Antibody replacements against a Sphingobacterium PqqD family protein

Target, a PqqD family protein from an unclassified Sphingobacterium: MKIRSELTLRKIGDDYLIVEPDQGMVDFSRVFSLNHTAAYLFTQLQGKEFEMESAQMLLKERYGITEDVADRDSKTIIGLFRKENLLYP

Starting Fv, with heavy (HC) and light (LC) chains each numbered sequentially: VH: EVQLVQSGPEVKKPGASIKVSCRASGYGFLINAITWVRQAPGQGLEWMGWIFPGLGKKNSAQKFQGRVTMTTDTSTSTAYMEVRSLRSDDTAVYYCARTEPITLGGAPPEYWGQGTLVTVSS VL: DIVMTQSPLSLPVTLGQPASISCRSSRGLVDKYGYTYLNWFQQRPGQSPRRLIHNASDRASGVPDRFSGSGSRTDFTLKISRVEAEDVGVYYCMQSFQAPRTFGQGTKVEIK

All structures and effects on binding here are a prediction model's estimates, not measurements.

Trial 1 applied HC F52->Y + HC P101->I to the starting design, the first reference. F52 had touched target L17, F28 and V31, and P101 target V31 and F32. The pair was predicted to be neutral and was not kept. Y52 lost L17 and I101 touched only S33, so the packing was rearranged without evident benefit.

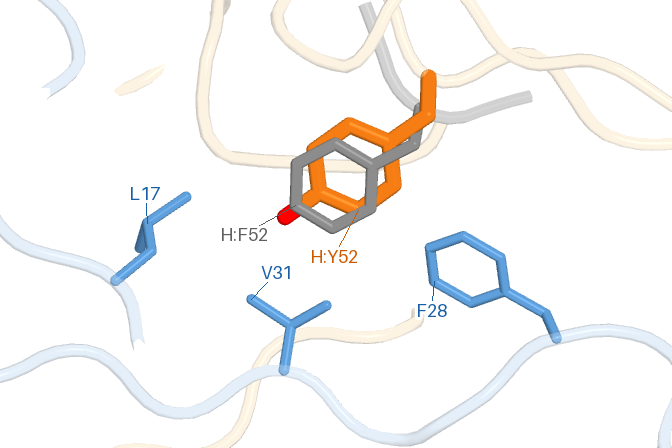
HC F52->Y near target L17, F28 and V31, with the old side chain gray, the new one orange and target residues blue. Here and below, any dashes link polar atoms that lie close in one sampled model; the discussion ignores those that don't recur across predictions.

Trial 2 paired HC F52->Y + LC Y35->T; the light-chain tyrosine had rested against target R30. This came out ahead in the prediction and became the reference. Y52 kept only target V31, while T35 still touched R30 and hydrogen-bonded to R30 and N85. A small hydroxyl side chain plausibly suited that polar patch, though neither replacement was tested alone.

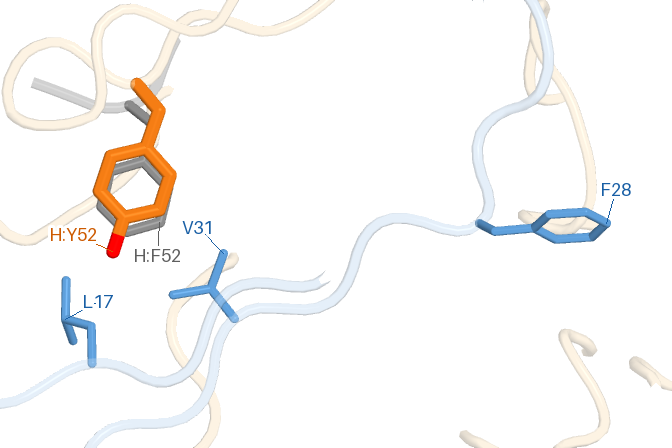
HC F52->Y beside target L17, F28 and V31.

Trial 3 was HC Y27->S, at a CDR-H1 position without steady target contact. It was predicted to be beneficial and was carried forward. Serine made no steady contact either, but the backbone of HC G105 gained a hydrogen bond to target E84. Any effect was presumably indirect.

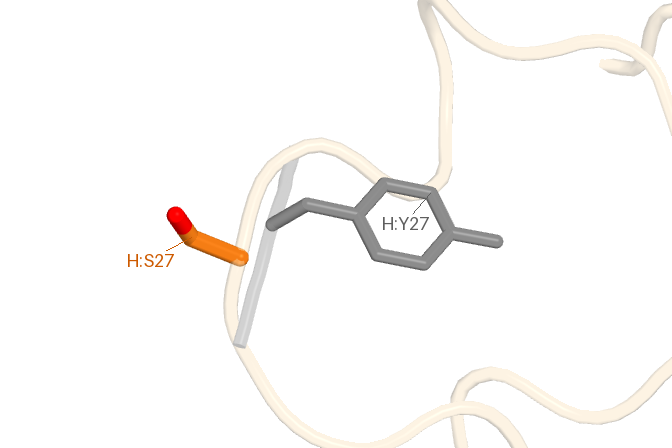
HC Y27->S, with no target residue close enough to draw.

Trial 4 tried HC I102->Q in CDR-H3. The isoleucine had touched target R30 and F32 and paired its backbone with V31 and S33, like an added strand. The result was a predicted loss. Glutamine kept F32 and bonded to the S33 backbone, but the strand pairing disappeared, which probably explained the cost.

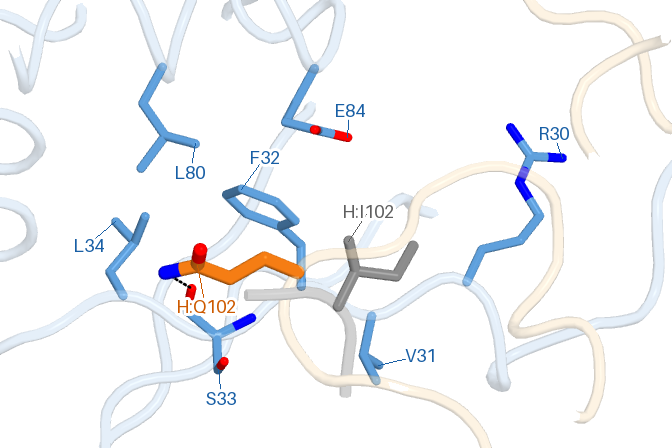
HC I102->Q among target R30 to L34, L80 and E84.

Trial 5 made LC F97->Y, where phenylalanine had touched target M25 and formed a backbone bond with D27. The prediction was essentially unchanged, and the reference stayed. Tyrosine added packing and a backbone bond with target V26, while LC T35 lost its bond to R30, perhaps an even trade.

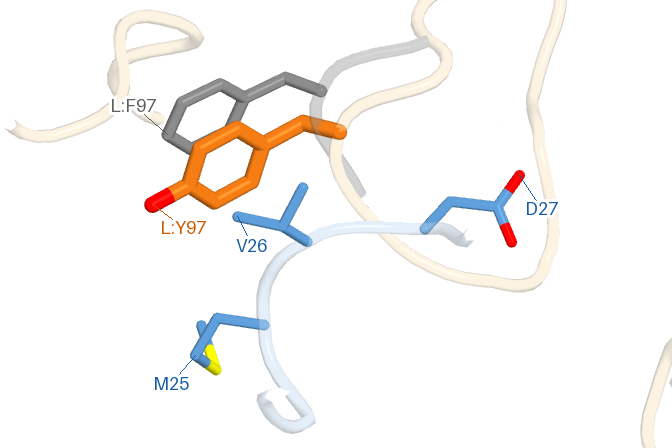
LC F97->Y with target M25, V26 and D27.

Trial 6 combined HC I102->H + LC S96->N, changing the strand-pairing residue and a serine that only grazed target D27. It was predicted to be strongly deleterious. No reliable binding pose emerged, so the contacts could not show which replacement was responsible.

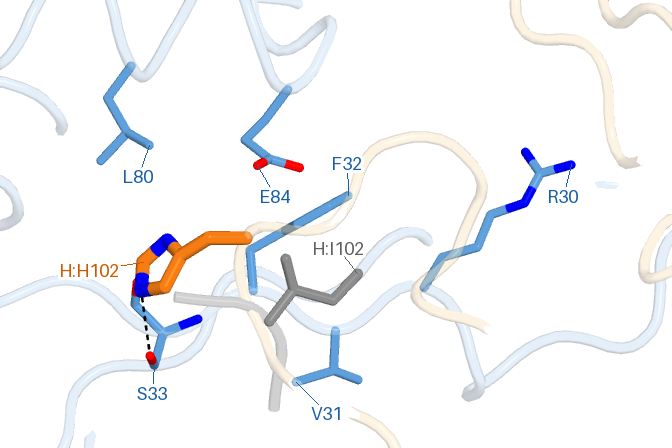
HC I102->H near target R30 to S33, L80 and E84.

Trial 7 introduced HC L104->F + LC Y33->L + LC Y37->W. L104 had nestled against target L34, L80 and F81; Y33 had touched R4 and Y88 and hydrogen-bonded to E6; Y37 had lain against V26 and R30. The set was expected to hurt badly, and the model could not place the antibody with confidence. Crowding by the larger rings and removal of the Y33 hydroxyl were both possible causes.

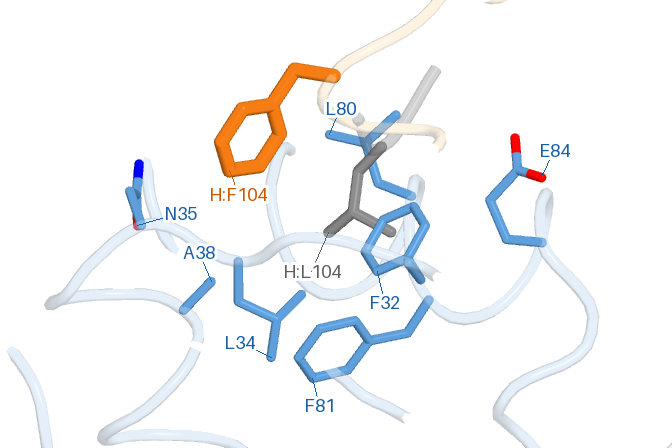
HC L104->F near target F32, L34, L80 and F81.

Trial 8 tested LC R101->L at the CDR-L3 arginine that formed a salt bridge with target D27. A large predicted loss followed, with no dependable pose. Leucine cannot complement a carboxylate, so the aspartate probably lacked a suitable partner.

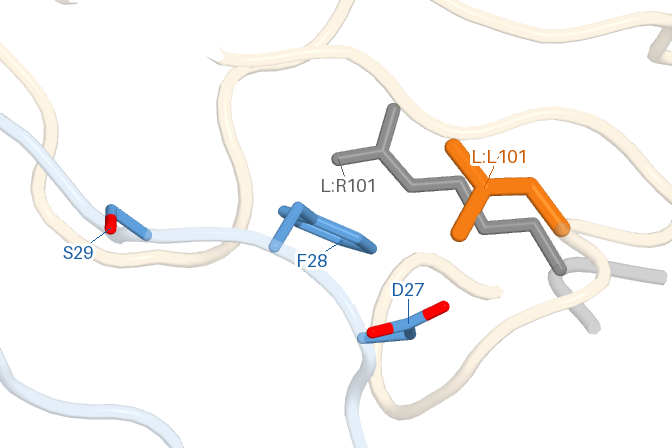
LC R101->L beside target D27, F28 and S29.

Trial 9 used HC K57->E + LC R27->N, at residues that had only brushed target D22 and M25, respectively. It came out far behind in the prediction. The pose shifted: E57 met target F28, N27 had no steady contact, and CDR-H3 lost its contacts with F81 and E84 through L104 and G105. Removing positive charge and adding an acid near target E20 and D22 may have been unfavorable.

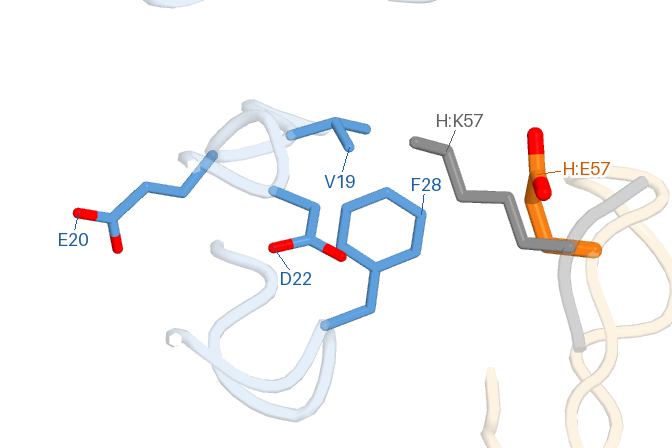
HC K57->E near target V19, E20, D22 and F28.

Trial 10 was HC I102->N, again at the isoleucine paired with target V31 and S33. This was predicted to be strongly deleterious. Asparagine touched F32 and hydrogen-bonded to S33, but the backbone pairing vanished, as did the packing of neighboring HC P101. New CDR-H2 contacts with target D27 and F28 apparently could not compensate.

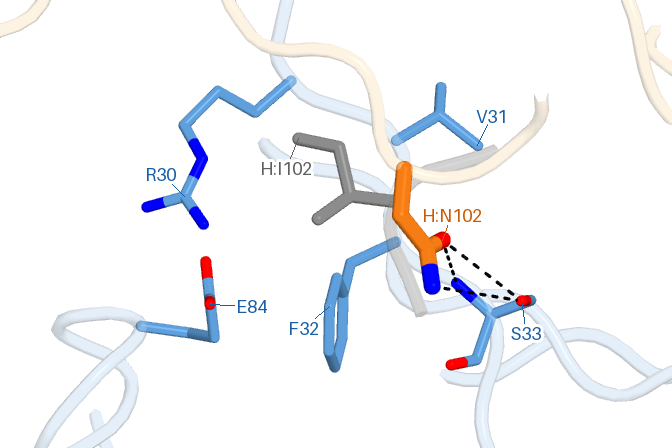
HC I102->N with target R30 to S33 and E84.

Trial 11 made HC P101->L, where proline had sat against target L17, V31 and S33. The replacement was expected to hurt. Leucine lost L17, and the bond from HC G105 to target E84 went too. Proline may have helped shape the loop, although isoleucine had been tolerated alongside another replacement in trial 1.

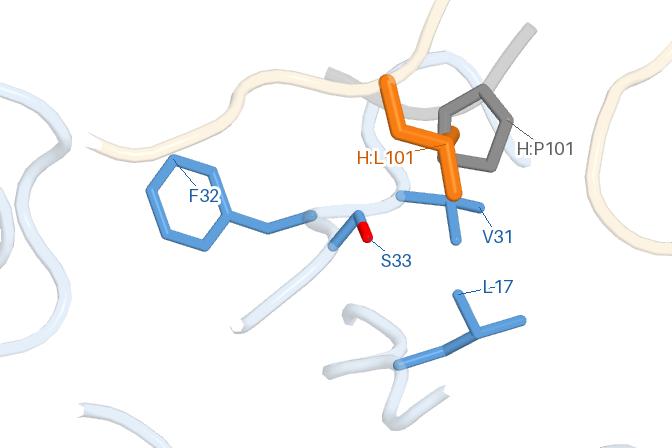
HC P101->L near target L17, V31, F32 and S33.

Trial 12 tried HC Y52->D at the CDR-H2 ring touching target V31. The prediction put it far behind, without a credible pose. Phenylalanine and tyrosine had both been accommodated, so this hydrophobic patch likely preferred a ring to a short, charged side chain.

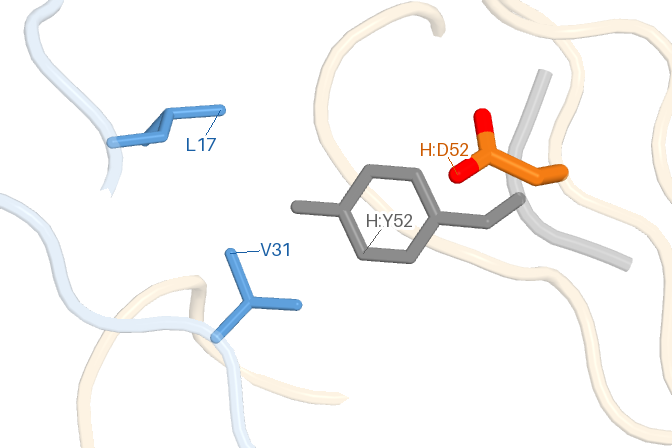
HC Y52->D overlaid on the reference pose, with target L17 and V31.

Trial 13 tested LC R101->Y at the salt bridge to target D27. It gave a predicted loss, though a smaller one than leucine. Tyrosine only skimmed D27. Both results fit a preference for positive charge here.

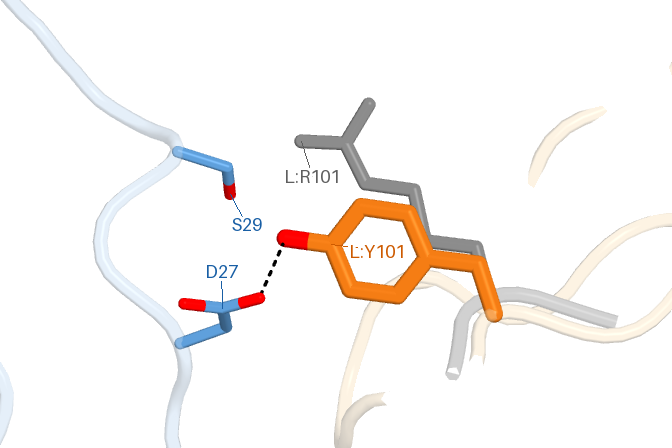
LC R101->Y beside target D27 and S29.

Trial 14 brought together HC A33->G + HC K57->R + HC I102->Q. A33 had no steady contact, K57 had grazed target D22, and I102 had paired with V31 and S33. The combination was a predicted gain and became the reference. R57 hydrogen-bonded to the target E20 backbone. Q102 now kept the strand pairing, touched F32 and bonded to E84, and HC L104 also reached F32. Since glutamine alone had come out behind, its companions apparently changed the outcome, but their contributions could not be separated.

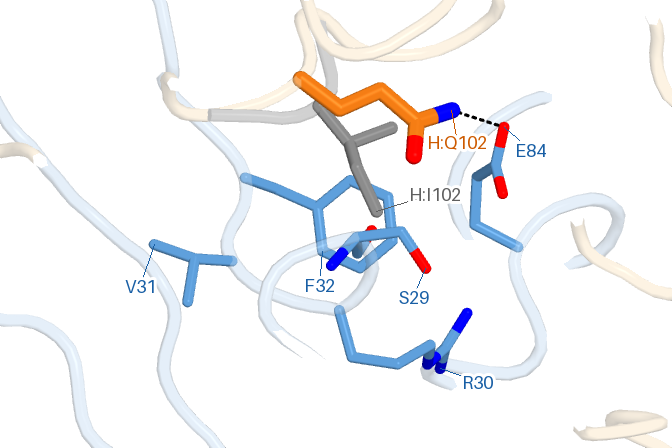
HC I102->Q with target S29 to F32 and E84.

Trial 15 was HC T99->I, at the base of CDR-H3, where threonine had no steady target contact. It was expected to hurt considerably. Isoleucine made none either, yet HC G105 lost its bond to target E84 and LC T35 its packing against R30. The extra bulk may have disturbed the loops from behind.

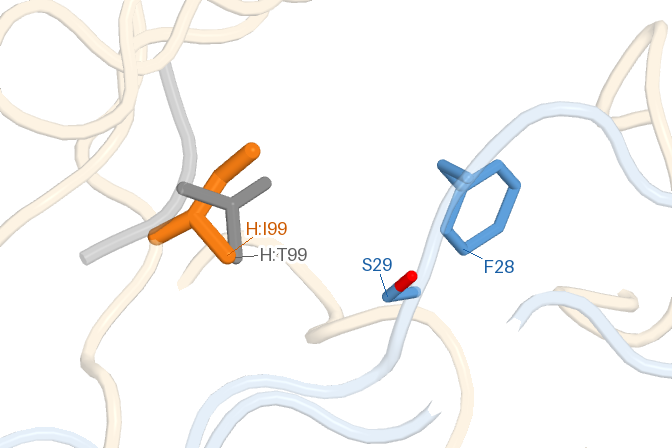
HC T99->I near target F28 and S29.

Trial 16 applied HC G33->H + HC I51->L + HC L55->P. Only L55 had steadily touched the target, at R10 and V19. The outcome was a large predicted loss, with no trustworthy pose. Proline could have distorted CDR-H2, or histidine crowded the space left by glycine; neither was isolated.

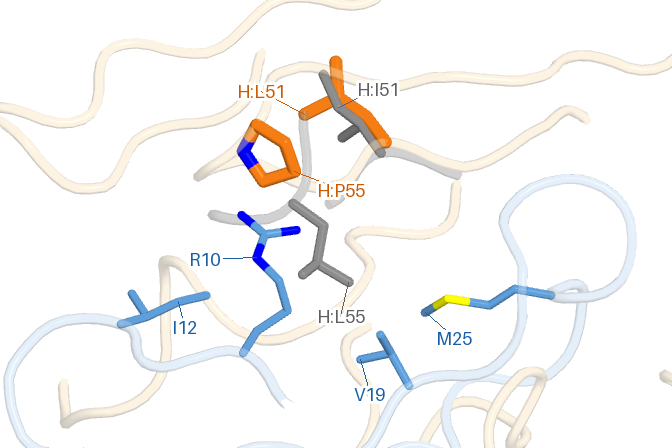
HC L55->P and HC I51->L overlaid on the reference pose, with target R10, I12, V19 and M25.

Trial 17 restored two starting residues with HC G33->A + LC T35->Y. Glycine had no steady contact, while threonine had touched target R30 and bonded to N85. The pair came out far behind in the prediction. Tyrosine kept R30 but lost the N85 bond, and LC Y37 moved from target R30 to V26. At least one of the smaller residues therefore seemed important.

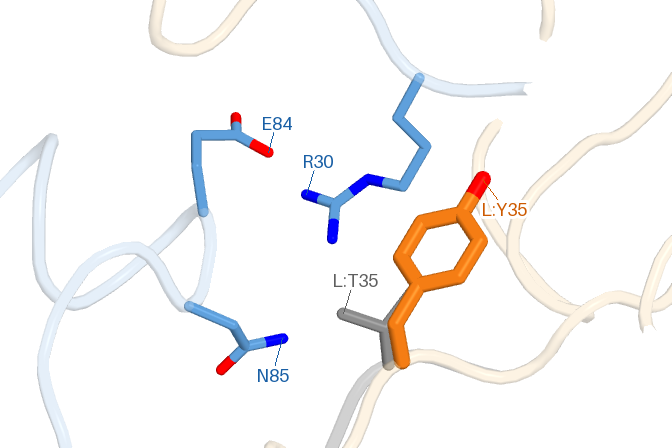
LC T35->Y near target R30, E84 and N85.

Trial 18 combined HC I51->F + HC R57->H + LC G34->H. I51 had no steady contact, R57 had bonded to the target E20 backbone, and G34 had just reached N85. This was predicted to be strongly deleterious, and no convincing pose formed. Losing the arginine or adding bulky rings could have been responsible.

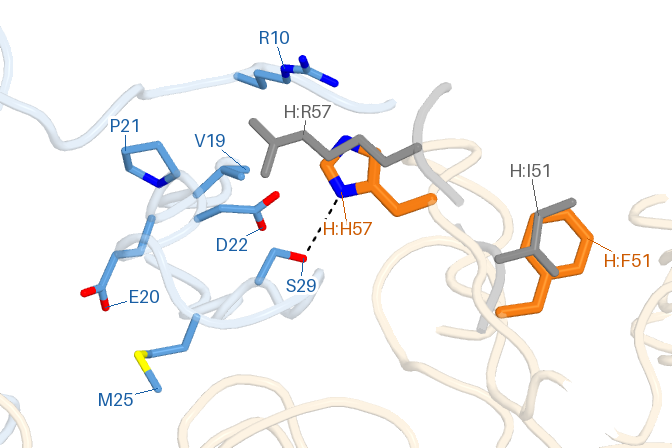
HC R57->H and HC I51->F near target R10, V19 to D22, M25 and S29.

The best design overall came from trial 14 and carried HC Y27->S + HC A33->G + HC F52->Y + HC K57->R + HC I102->Q + LC Y35->T. It came out far ahead of the start in the prediction, with moderate confidence in its interface.

Final sequence: VH: EVQLVQSGPEVKKPGASIKVSCRASGSGFLINGITWVRQAPGQGLEWMGWIYPGLGRKNSAQKFQGRVTMTTDTSTSTAYMEVRSLRSDDTAVYYCARTEPQTLGGAPPEYWGQGTLVTVSS VL: DIVMTQSPLSLPVTLGQPASISCRSSRGLVDKYGTTYLNWFQQRPGQSPRRLIHNASDRASGVPDRFSGSGSRTDFTLKISRVEAEDVGVYYCMQSFQAPRTFGQGTKVEIK

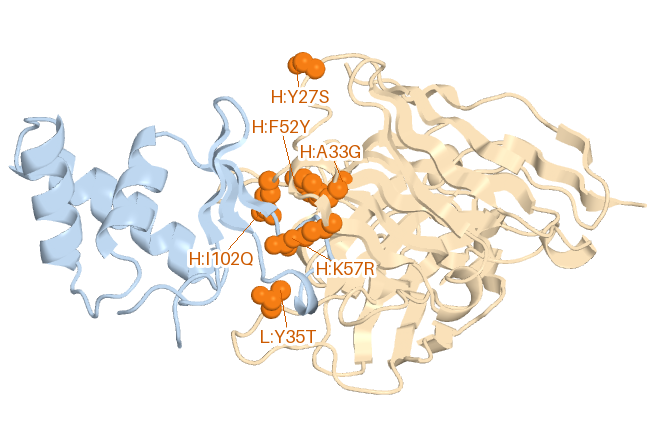
The final complex, with the target pale blue, the binder pale orange and side chains differing from the start as orange spheres.

Against this target, the predictions favored a CDR-H3 that paired its backbone with target V31 and S33. HC 102 could be isoleucine or, in the right setting, glutamine, provided that pairing survived. Around it, the modelled interface used hydrophobic side chains: HC P101 at target L17 and V31, HC L104 at F32, L34, L80 and F81, HC I31 at I12 and L17, HC L55 at V19, and aromatics at HC 50 and 52 against F28 and V31.

At the polar edges, the favored design had HC R57 at the target E20 backbone, HC G105 at E84, LC Y33 at E6 and a small LC T35 at R30 and N85. Arginine was preferred at LC 101, near target D27, although LC S96 supplied the steady D27 contact in the final model. The predictions argued against asparagine at HC 102, leucine at HC 101, an acid at HC 52 and isoleucine at HC 99. With less certainty, because these came in combinations, they also disfavored an acid at HC 57 and anything larger than glycine at HC 33.